The target was a helix-turn-helix transcriptional regulator from Streptococcus.

Target sequence: MTQENSLQHYISLRVRQLRLEKGISQEKLSEMADLSTKYIHNVENQHYNLKIQSLEKIMSALEVTPKEFFNFSSFDTENLLTLTDQLSSLPLDVQEQLTKAFITIVKQYDKK

Starting minibinder sequence: SPQIERIEAMRERLRALRARGERRGNPAALTAVEFIDENLDEIEERLRAGDPSIEASADYVFDFFERGIDAEERQ

Predicted structure:
Amino acid sequence: MTQENSLQHYISLRVRQLRLEKGISQEKLSEMADLSTKYIHNVENQHYNLKIQSLEKIMSALEVTPKEFFNFSSFDTENLLTLTDQLSSLPLDVQEQLTKAFITIVKQYDKK
Amino acid sequence: SPQIERIEAMRERLRALRARGERRGNPAALTAVEFIDENLDEIEERLRAGDPSIEASADYVFDFFERGIDAEERQ
């Protein structure tokens, strides 16, 4: 049963998306944002109640504005939120299988 | 200030959601309310201090929080 905060879920996915687009590790982003070594790991796994001040450091390190980060009019952003909501209702092992499949598909497209 | 008024409006809605979450025994709803409420306190403090970075970003954060409040209200 999902008890997650959908807002924190959005933040976790958006941070992961933008980080992967830059091709940097969780540890590297933590370093760039002047945060503790495991901070981004914990944000992406929803282990923190993220504070806006910390989010501002992350956005600065990712070189995105608040407008770009919270861009709900983007087709990709709305689809990710919808996908996240649907995945969160599934058993954990199914969530993991689908996540791995999506990553594999995305990587195949990036080779083109 | 319009941004402070927007915070106060969200706090009214959060109070109702908190009362509902307590009546229903819904910890996920209470967690969402707490997340928004704590960050609204930080934002208000910074707005009253005249922090330019939060003044520029607050409306985008408010849009985000209001989407979360809308979603909780529909449950």
């Amino acid at each position: 049963m999902t008890q997650e905060n959908s807002l924190q879920h959005y933040i976790s996915l958006r941070v992961r998306q933008l980080r992967l687009e830059k091709g940097i590790s969780q540890e590297k982003l933590s370093e760039m944002a002047d945060l503790s070594t495991k901070y981004i790991h914990n944000v992406e796994n929803q282990h923190y109640n993220l504070k806006i001040q910390s989010l501002e450091k992350i956005m600065s390190a990712l070189e995105v504005t608040p407008k770009e980060f919270f861009n709900f009019s983007s087709f990709d952003t709305e689809n990710l939120l919808t996908l996240t909501d649907q995945l969160s209702s599934l058993p954990l092992d199914v969530q993991e299988q689908l996540t791995k499949a999506f990553i594999t598909i995305v990587k195949q497209y990036d080779k083109k | 200030s319009p941004q402070i008024e927007r915070i106060e409006a969200m706090r009214e809605r959060l109070r109702a959601l908190r009362a509902r979450g307590e009546r229903r025994g819904n910890p996920a709803a209470l967690t969402a309310v707490e997340f928004i409420d704590e960050n609204l306190d930080e934002i208000e403090e910074r707005l009253r201090a005249g922090d330019p970075s939060i003044e520029a970003s607050a409306d985008y954060v408010f849009d985000f929080f209001e989407r979360g409040i809308d979603a909780e209200e529909r449950q």

All structures and binding effects described here are computed estimates that await experimental testing.

## Round 1: E38P

The substitution E38P, in helix 2, was predicted to leave the binder holding the target far more tightly than the starting design did. The glutamate had formed a salt bridge with target K51, whereas the proline made no persistent contact. New packing appeared elsewhere: binder F35 against target I11, binder E42 against target Q53, and binder F65 against target I52. The benefit was therefore probably indirect, perhaps because proline, which restricts the backbone, adjusted how helix 2 sat on the target. This variant became the baseline.

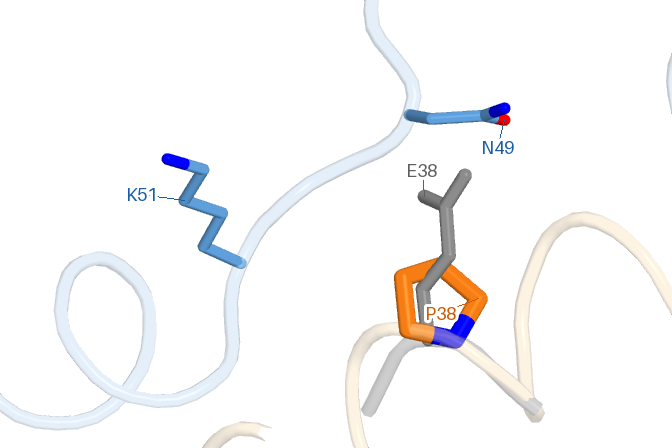
E38P beside target N49 and K51, with the old side chain in gray, the new one in orange and target residues in blue. Dashes in these pictures mark polar contacts in a single prediction; the description keeps to bonds found in a majority of the models.

## Round 2: I54M

Predicted affinity after I54M, in binder helix 3, stood about level with that of the baseline. Isoleucine only grazed target I52 and E56, and the longer, more flexible methionine did the same. Packing of binder E42 on target Q53 and of binder V61 on target I52 was lost at no evident cost. The substitution was not retained.

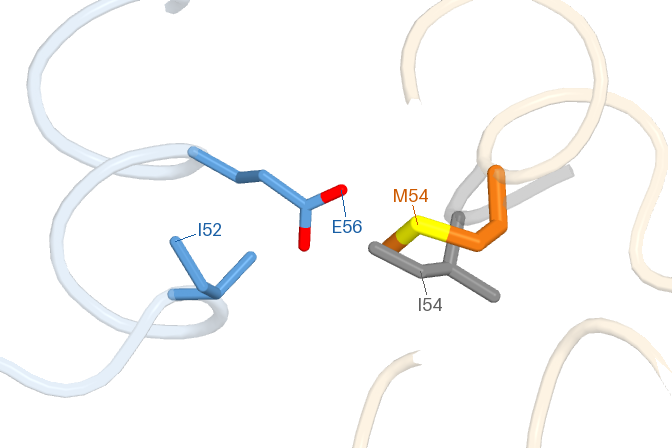
I54M shown with target I52 and E56.

## Round 3: F35N

The binder with F35N, in helix 2, was computed to be a hit comparable to the baseline. Phenylalanine had lain against target L7, Q8, I11 and L50. The smaller asparagine kept only Q8 and L50 but added a hydrogen bond to the L50 backbone, which may have offset the lost nonpolar packing. Binder E42 exchanged its hydrogen bond to the backbone of target Q53 for one to the side chain, and binder V61 left target I52. The baseline kept F35.

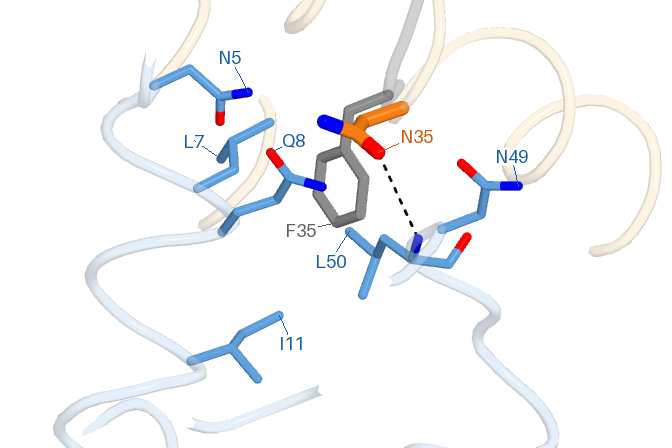
F35N among target N5, L7, Q8, I11, N49 and L50.

## Round 4: R46F

R46F, in helix 2, was expected to leave the binder gripping the target far less tightly than the baseline. Arginine had formed a salt bridge with E56, on a target helix, which an uncharged ring cannot reproduce. No reliable bound arrangement emerged for the variant, so loss of that charge pair was only the likely cause. R46 was retained.

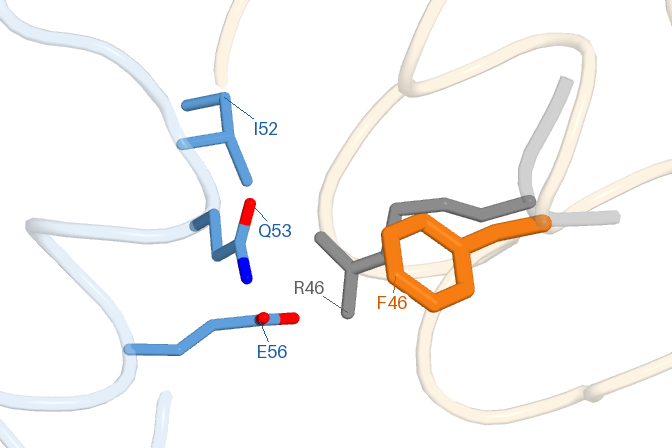
The R46F variant overlaid on the baseline pose, with target I52, Q53 and E56.

## Round 5: E42F

Modelled affinity after E42F, in binder helix 2, fell far below that of the baseline. Glutamate had rested against target Q53 and hydrogen-bonded to its backbone, while the variant could not be placed on the target with confidence. Phenylalanine has no oxygen in its side chain to accept that bond and may have left a backbone amide without a partner. The substitution was discarded.

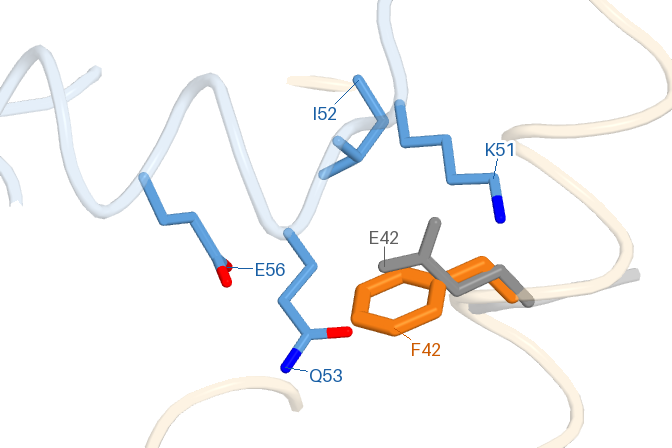
The E42F variant superimposed on the baseline pose, near target K51, I52, Q53 and E56.

## Round 6: F64E

With F64E, in helix 3, the binder was a much weaker predicted hit than the baseline. The phenylalanine had occupied a hydrophobic patch formed by target L7, Y10, I11, F70 and F72. The variant gave no dependable complex, plausibly because glutamate both removed the ring and brought a charge to a surface that could not compensate for the water it would have to shed. F64 stayed.

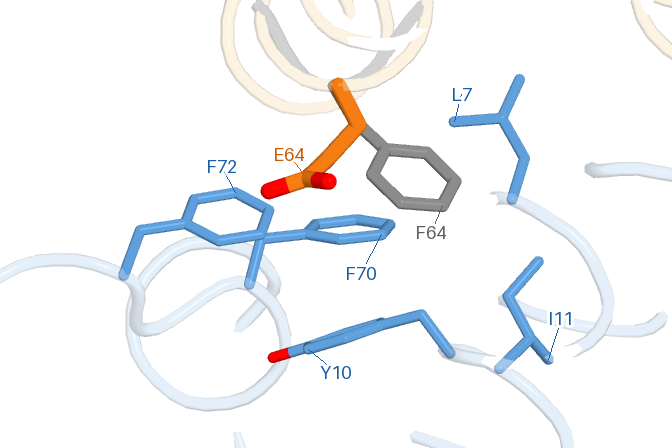
The F64E variant laid onto the baseline pose, with target L7, Y10, I11, F70 and F72.

## Round 7: F64Y

F64Y was predicted to leave the binder attached less tightly than the baseline. Tyrosine preserved the ring's contacts with target L7, Y10, I11, F70 and F72 and added a hydrogen bond to the L7 backbone. Binder S53 also gained a hydrogen bond to target E56, but binder F35 lost its packing on target I11. The added bonds apparently did not repay that loss or the cost of fitting a hydroxyl into a nonpolar site. The baseline was unchanged.

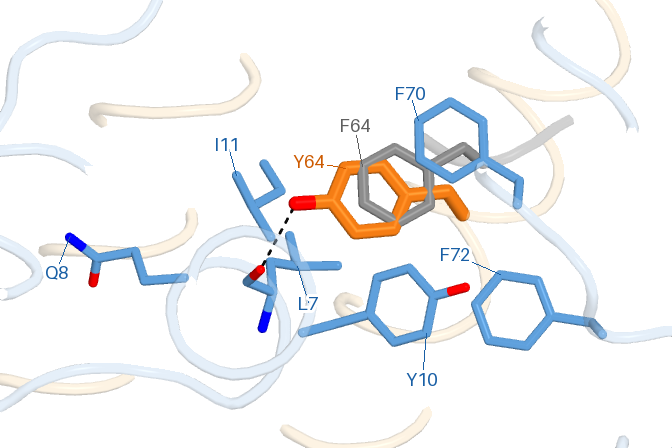
F64Y amid target L7, Q8, Y10, I11, F70 and F72.

## Round 8: E42R

Computed affinity after E42R stood far below that of the baseline. No trustworthy binding geometry was obtained. Arginine donates hydrogen bonds where glutamate accepts them, so it presumably could not take over the bond to the backbone of target Q53. Its positive charge might also have been unwelcome near target K51. The substitution was not kept.

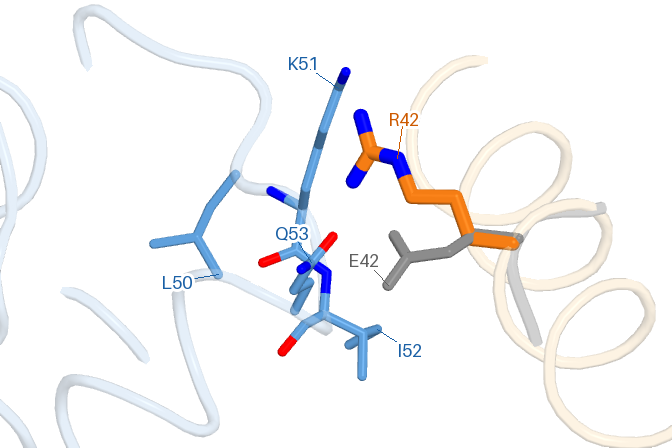
The E42R variant placed on the baseline pose, beside target L50, K51, I52 and Q53.

## Round 9: E42I

The binder carrying E42I was modelled as a far weaker hit than the baseline. Isoleucine packed against target I52 and Q53, but the glutamate's hydrogen bond to the Q53 backbone was gone, as was the contact of binder F65 with target I52. This suggested that nonpolar packing at position 42 could not replace the backbone bond. E42 remained in the baseline.

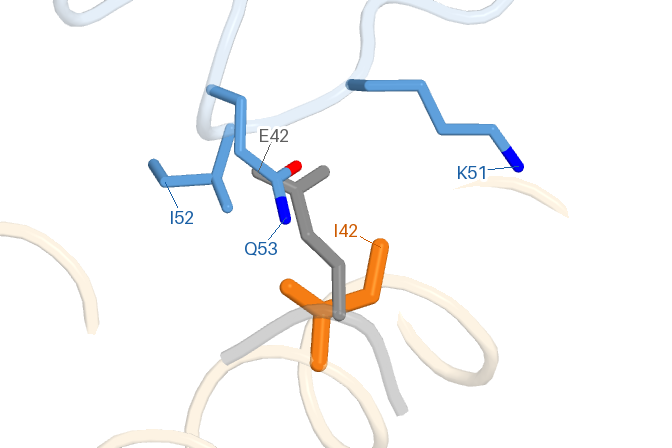
E42I next to target K51, I52 and Q53.

## Round 10: Y60Q

In the predictions, Y60Q, in helix 3, left the binder holding the target far more loosely than the baseline. Tyrosine had covered target P66 and K67, whereas the glutamine variant had no well-defined position on the target. An aromatic face suits a proline ring and the aliphatic stem of a lysine, and a flexible amide probably offered too little of that surface. Y60 was kept.

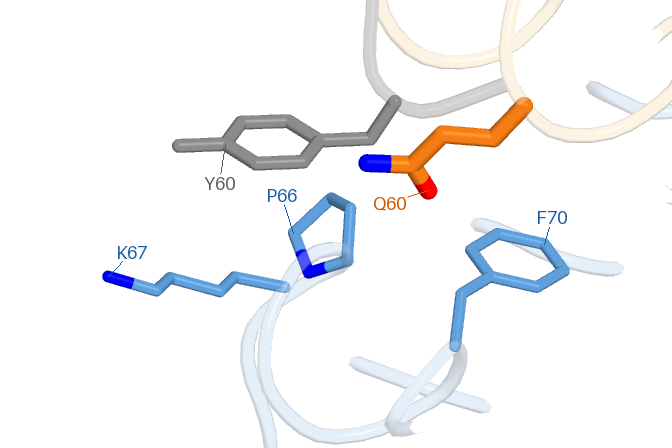
The Y60Q variant overlaid on the baseline pose, with target P66, K67 and F70.

## Round 11: F64V

Expected affinity after F64V lay far below that of the baseline. The complex was too uncertain for new contacts to be assigned. Valine is nonpolar but short, and probably could not span the target patch from L7, Y10 and I11 to F70 and F72 as phenylalanine had. Together with the glutamate and tyrosine variants, this implied a need for both size and nonpolar character. The substitution was dropped.

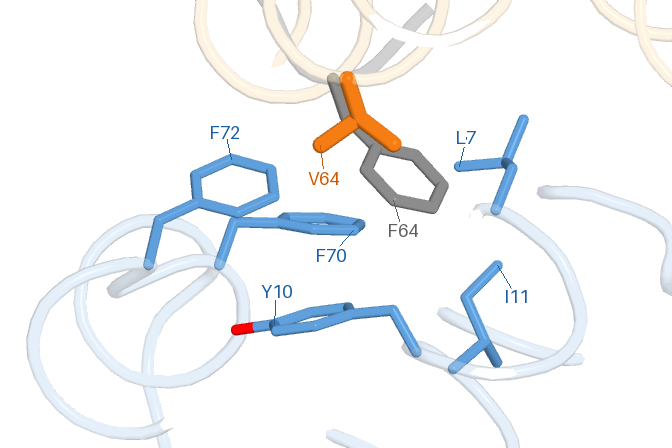
F64V shown with target L7, Y10, I11, F70 and F72.

## Round 12: I54V

The binder with I54V was a weaker predicted hit than the baseline. Isoleucine had brushed target I52 and E56, and valine brushed only E56. So small a change in contacts did not readily explain the result. Since methionine was tolerated, valine's smaller size or lower preference for helices may have mattered. The baseline kept I54.

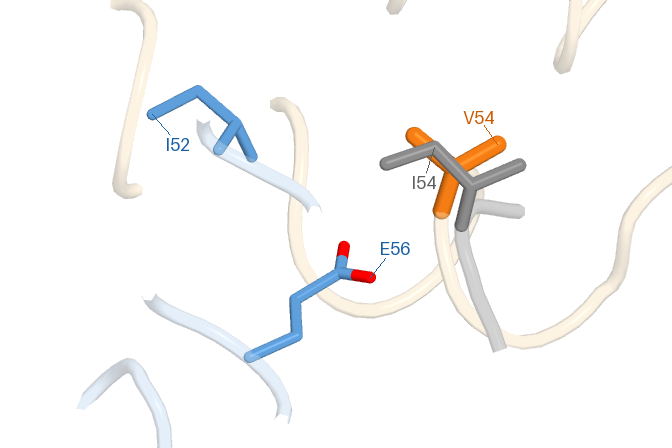
I54V near target I52 and E56.

## Round 13: T31S

T31S, in helix 2, was computed to leave the binder gripping the target more tightly than the baseline. Threonine had simply rested on N5, in a loop near the target's amino terminus. Serine hydrogen-bonded to that residue and packed against target Q3, perhaps because removal of the methyl group freed the hydroxyl to reorient. Farther away, binder R46 gained packing on target Q53 and binder S53 a hydrogen bond to target E56. T31S joined E38P in the new baseline.

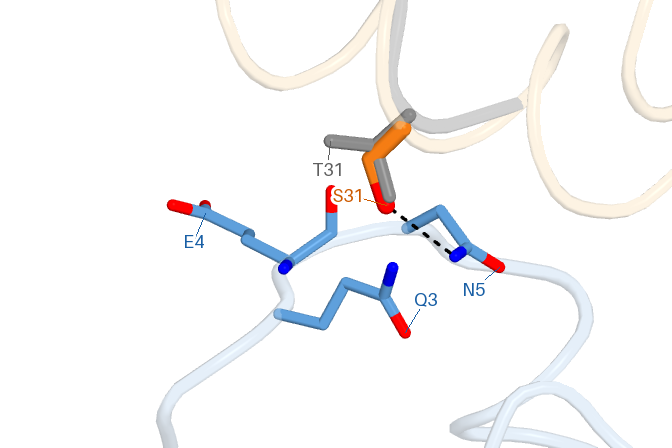
T31S alongside target Q3, E4 and N5.

## Round 14: N39V

Predicted affinity after N39V, in binder helix 2, stood far below that of the new baseline. Asparagine had hydrogen-bonded to the backbone of target L50 and I52 while packing on I52. Its amide can both donate and accept, which suits exposed backbone, and valine's side chain can do neither. Loss of those bonds was the probable cause, although the variant yielded no credible complex to inspect. N39 was retained.

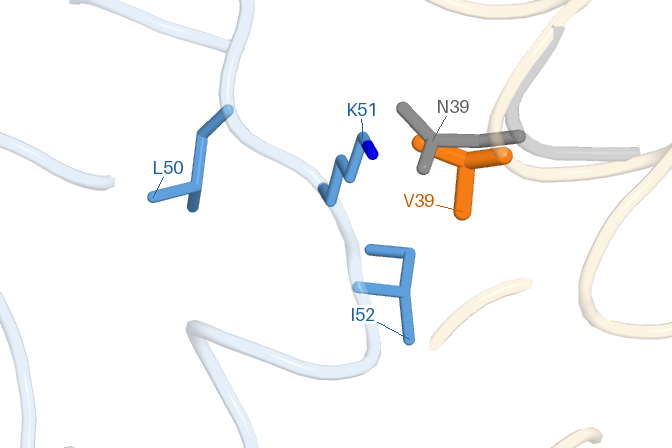
The N39V variant superimposed on the baseline pose, with target L50, K51 and I52.

## Round 15: S57V

With S57V, in helix 3, the binder was modelled as a hit on a par with the baseline. Valine kept serine's contact with target P66 and replaced its hydrogen bond to target E56 with packing. Binder I43 gained contact with target I52 as binder F65 lost it. Binder R46 stopped packing on target Q53, binder S53 lost its bond to target E56, and binder E42 came close to that like-charged residue. These changes appeared to cancel, and S57 was kept.

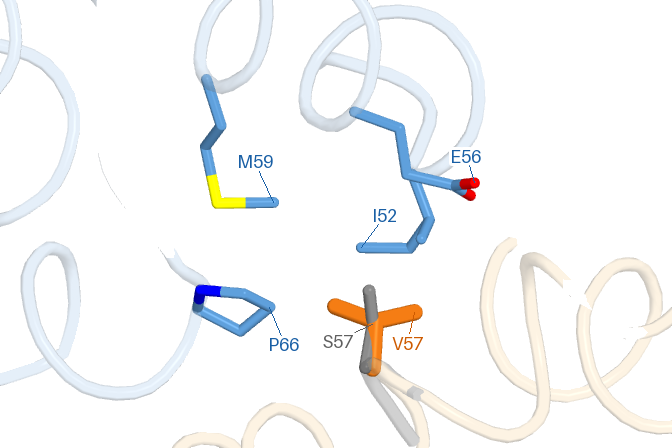
S57V among target I52, E56, M59 and P66.

## Round 16: R46L

R46L was predicted to leave the binder far less tightly bound than the baseline. Leucine lost the salt bridge to target E56 and scarcely reached target Q53, on which arginine had packed. Binder F35 and F65 lost contact with target L50 and I52, respectively. Binder R67 newly packed against and hydrogen-bonded to target T77, and binder R74 formed a salt bridge with target E78, but these did not compensate. As with R46F, the missing charge pair was the likely reason, and the substitution was rejected.

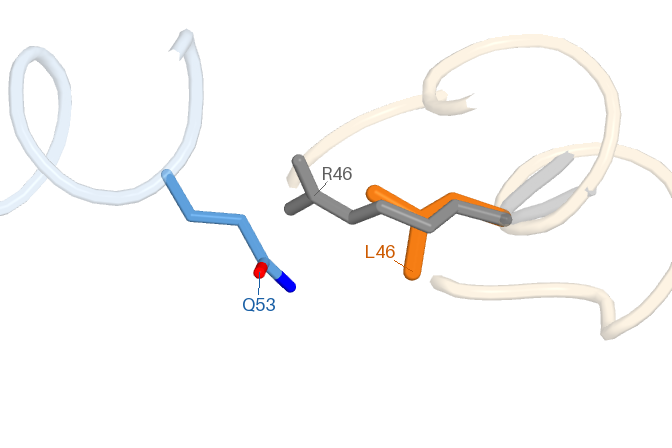
R46L with target Q53, the baseline binder being laid onto the variant's pose.

## Round 17: E42K

Computed affinity after E42K fell far below that of the baseline. The variant found no convincing placement on the target. Like arginine, lysine reversed the charge and could not accept a hydrogen bond from the backbone of target Q53. Because uncharged replacements also fared poorly, loss of the acceptor was the simplest shared explanation. The baseline was retained.

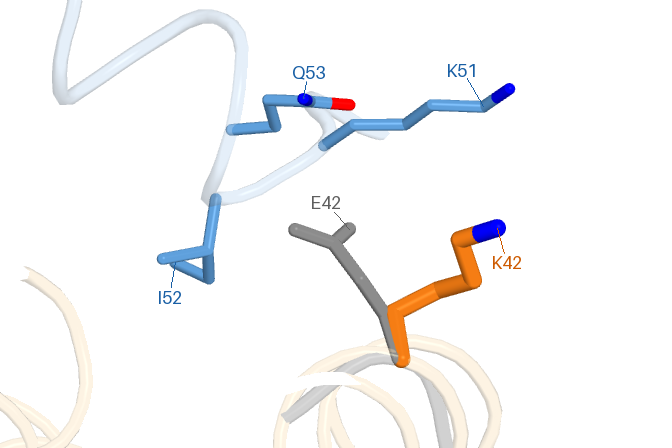
The E42K variant laid onto the baseline pose, beside target K51, I52 and Q53.

## Final design and interface preferences

The best design was that of round 13, carrying E38P and T31S. It was predicted to bind far more tightly than the starting design, and its interface was modelled with confidence.

Final sequence: SPQIERIEAMRERLRALRARGERRGNPAALSAVEFIDPNLDEIEERLRAGDPSIEASADYVFDFFERGIDAEERQ

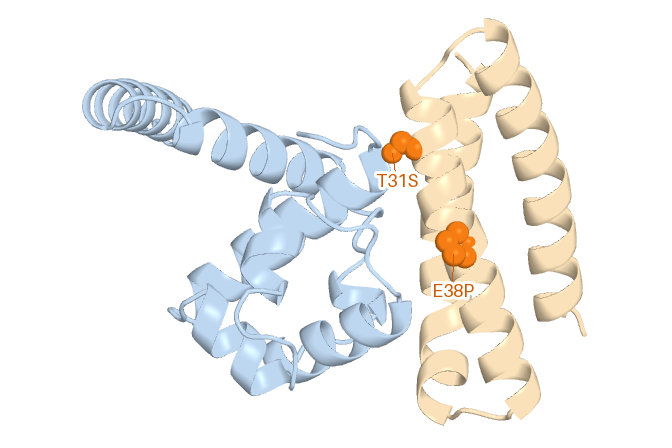
The whole final complex, with the target in pale blue, the binder in pale orange and the side chains changed by T31S and E38P as orange spheres.

On binder helix 2, the predictions favored specific polar partners: an amide at position 39 for the backbone of target L50 and I52, a carboxylate at 42 for the backbone of target Q53, and arginine at 46 for target E56. They also preferred serine to threonine at 31, beside target N5, and proline to glutamate at 38, even at the price of a salt bridge.

On helix 3, they favored a large nonpolar ring at 64 for target L7, Y10, I11, F70 and F72, and an aromatic side chain at 60 over target P66 and K67. Binder I36, V61, F65 and R67 supplied further packing, and S53 a hydrogen bond, but none was varied. Asparagine at 35, methionine at 54 and valine at 57 were each tolerated without predicted gain.

The predictions disfavored hydrophobic replacements at binder positions 39, 42 and 46, a positive charge at 42, valine at 54 and glutamine at 60. At 64, a charged or small side chain was heavily disfavored, and even an added hydroxyl lowered the expected affinity.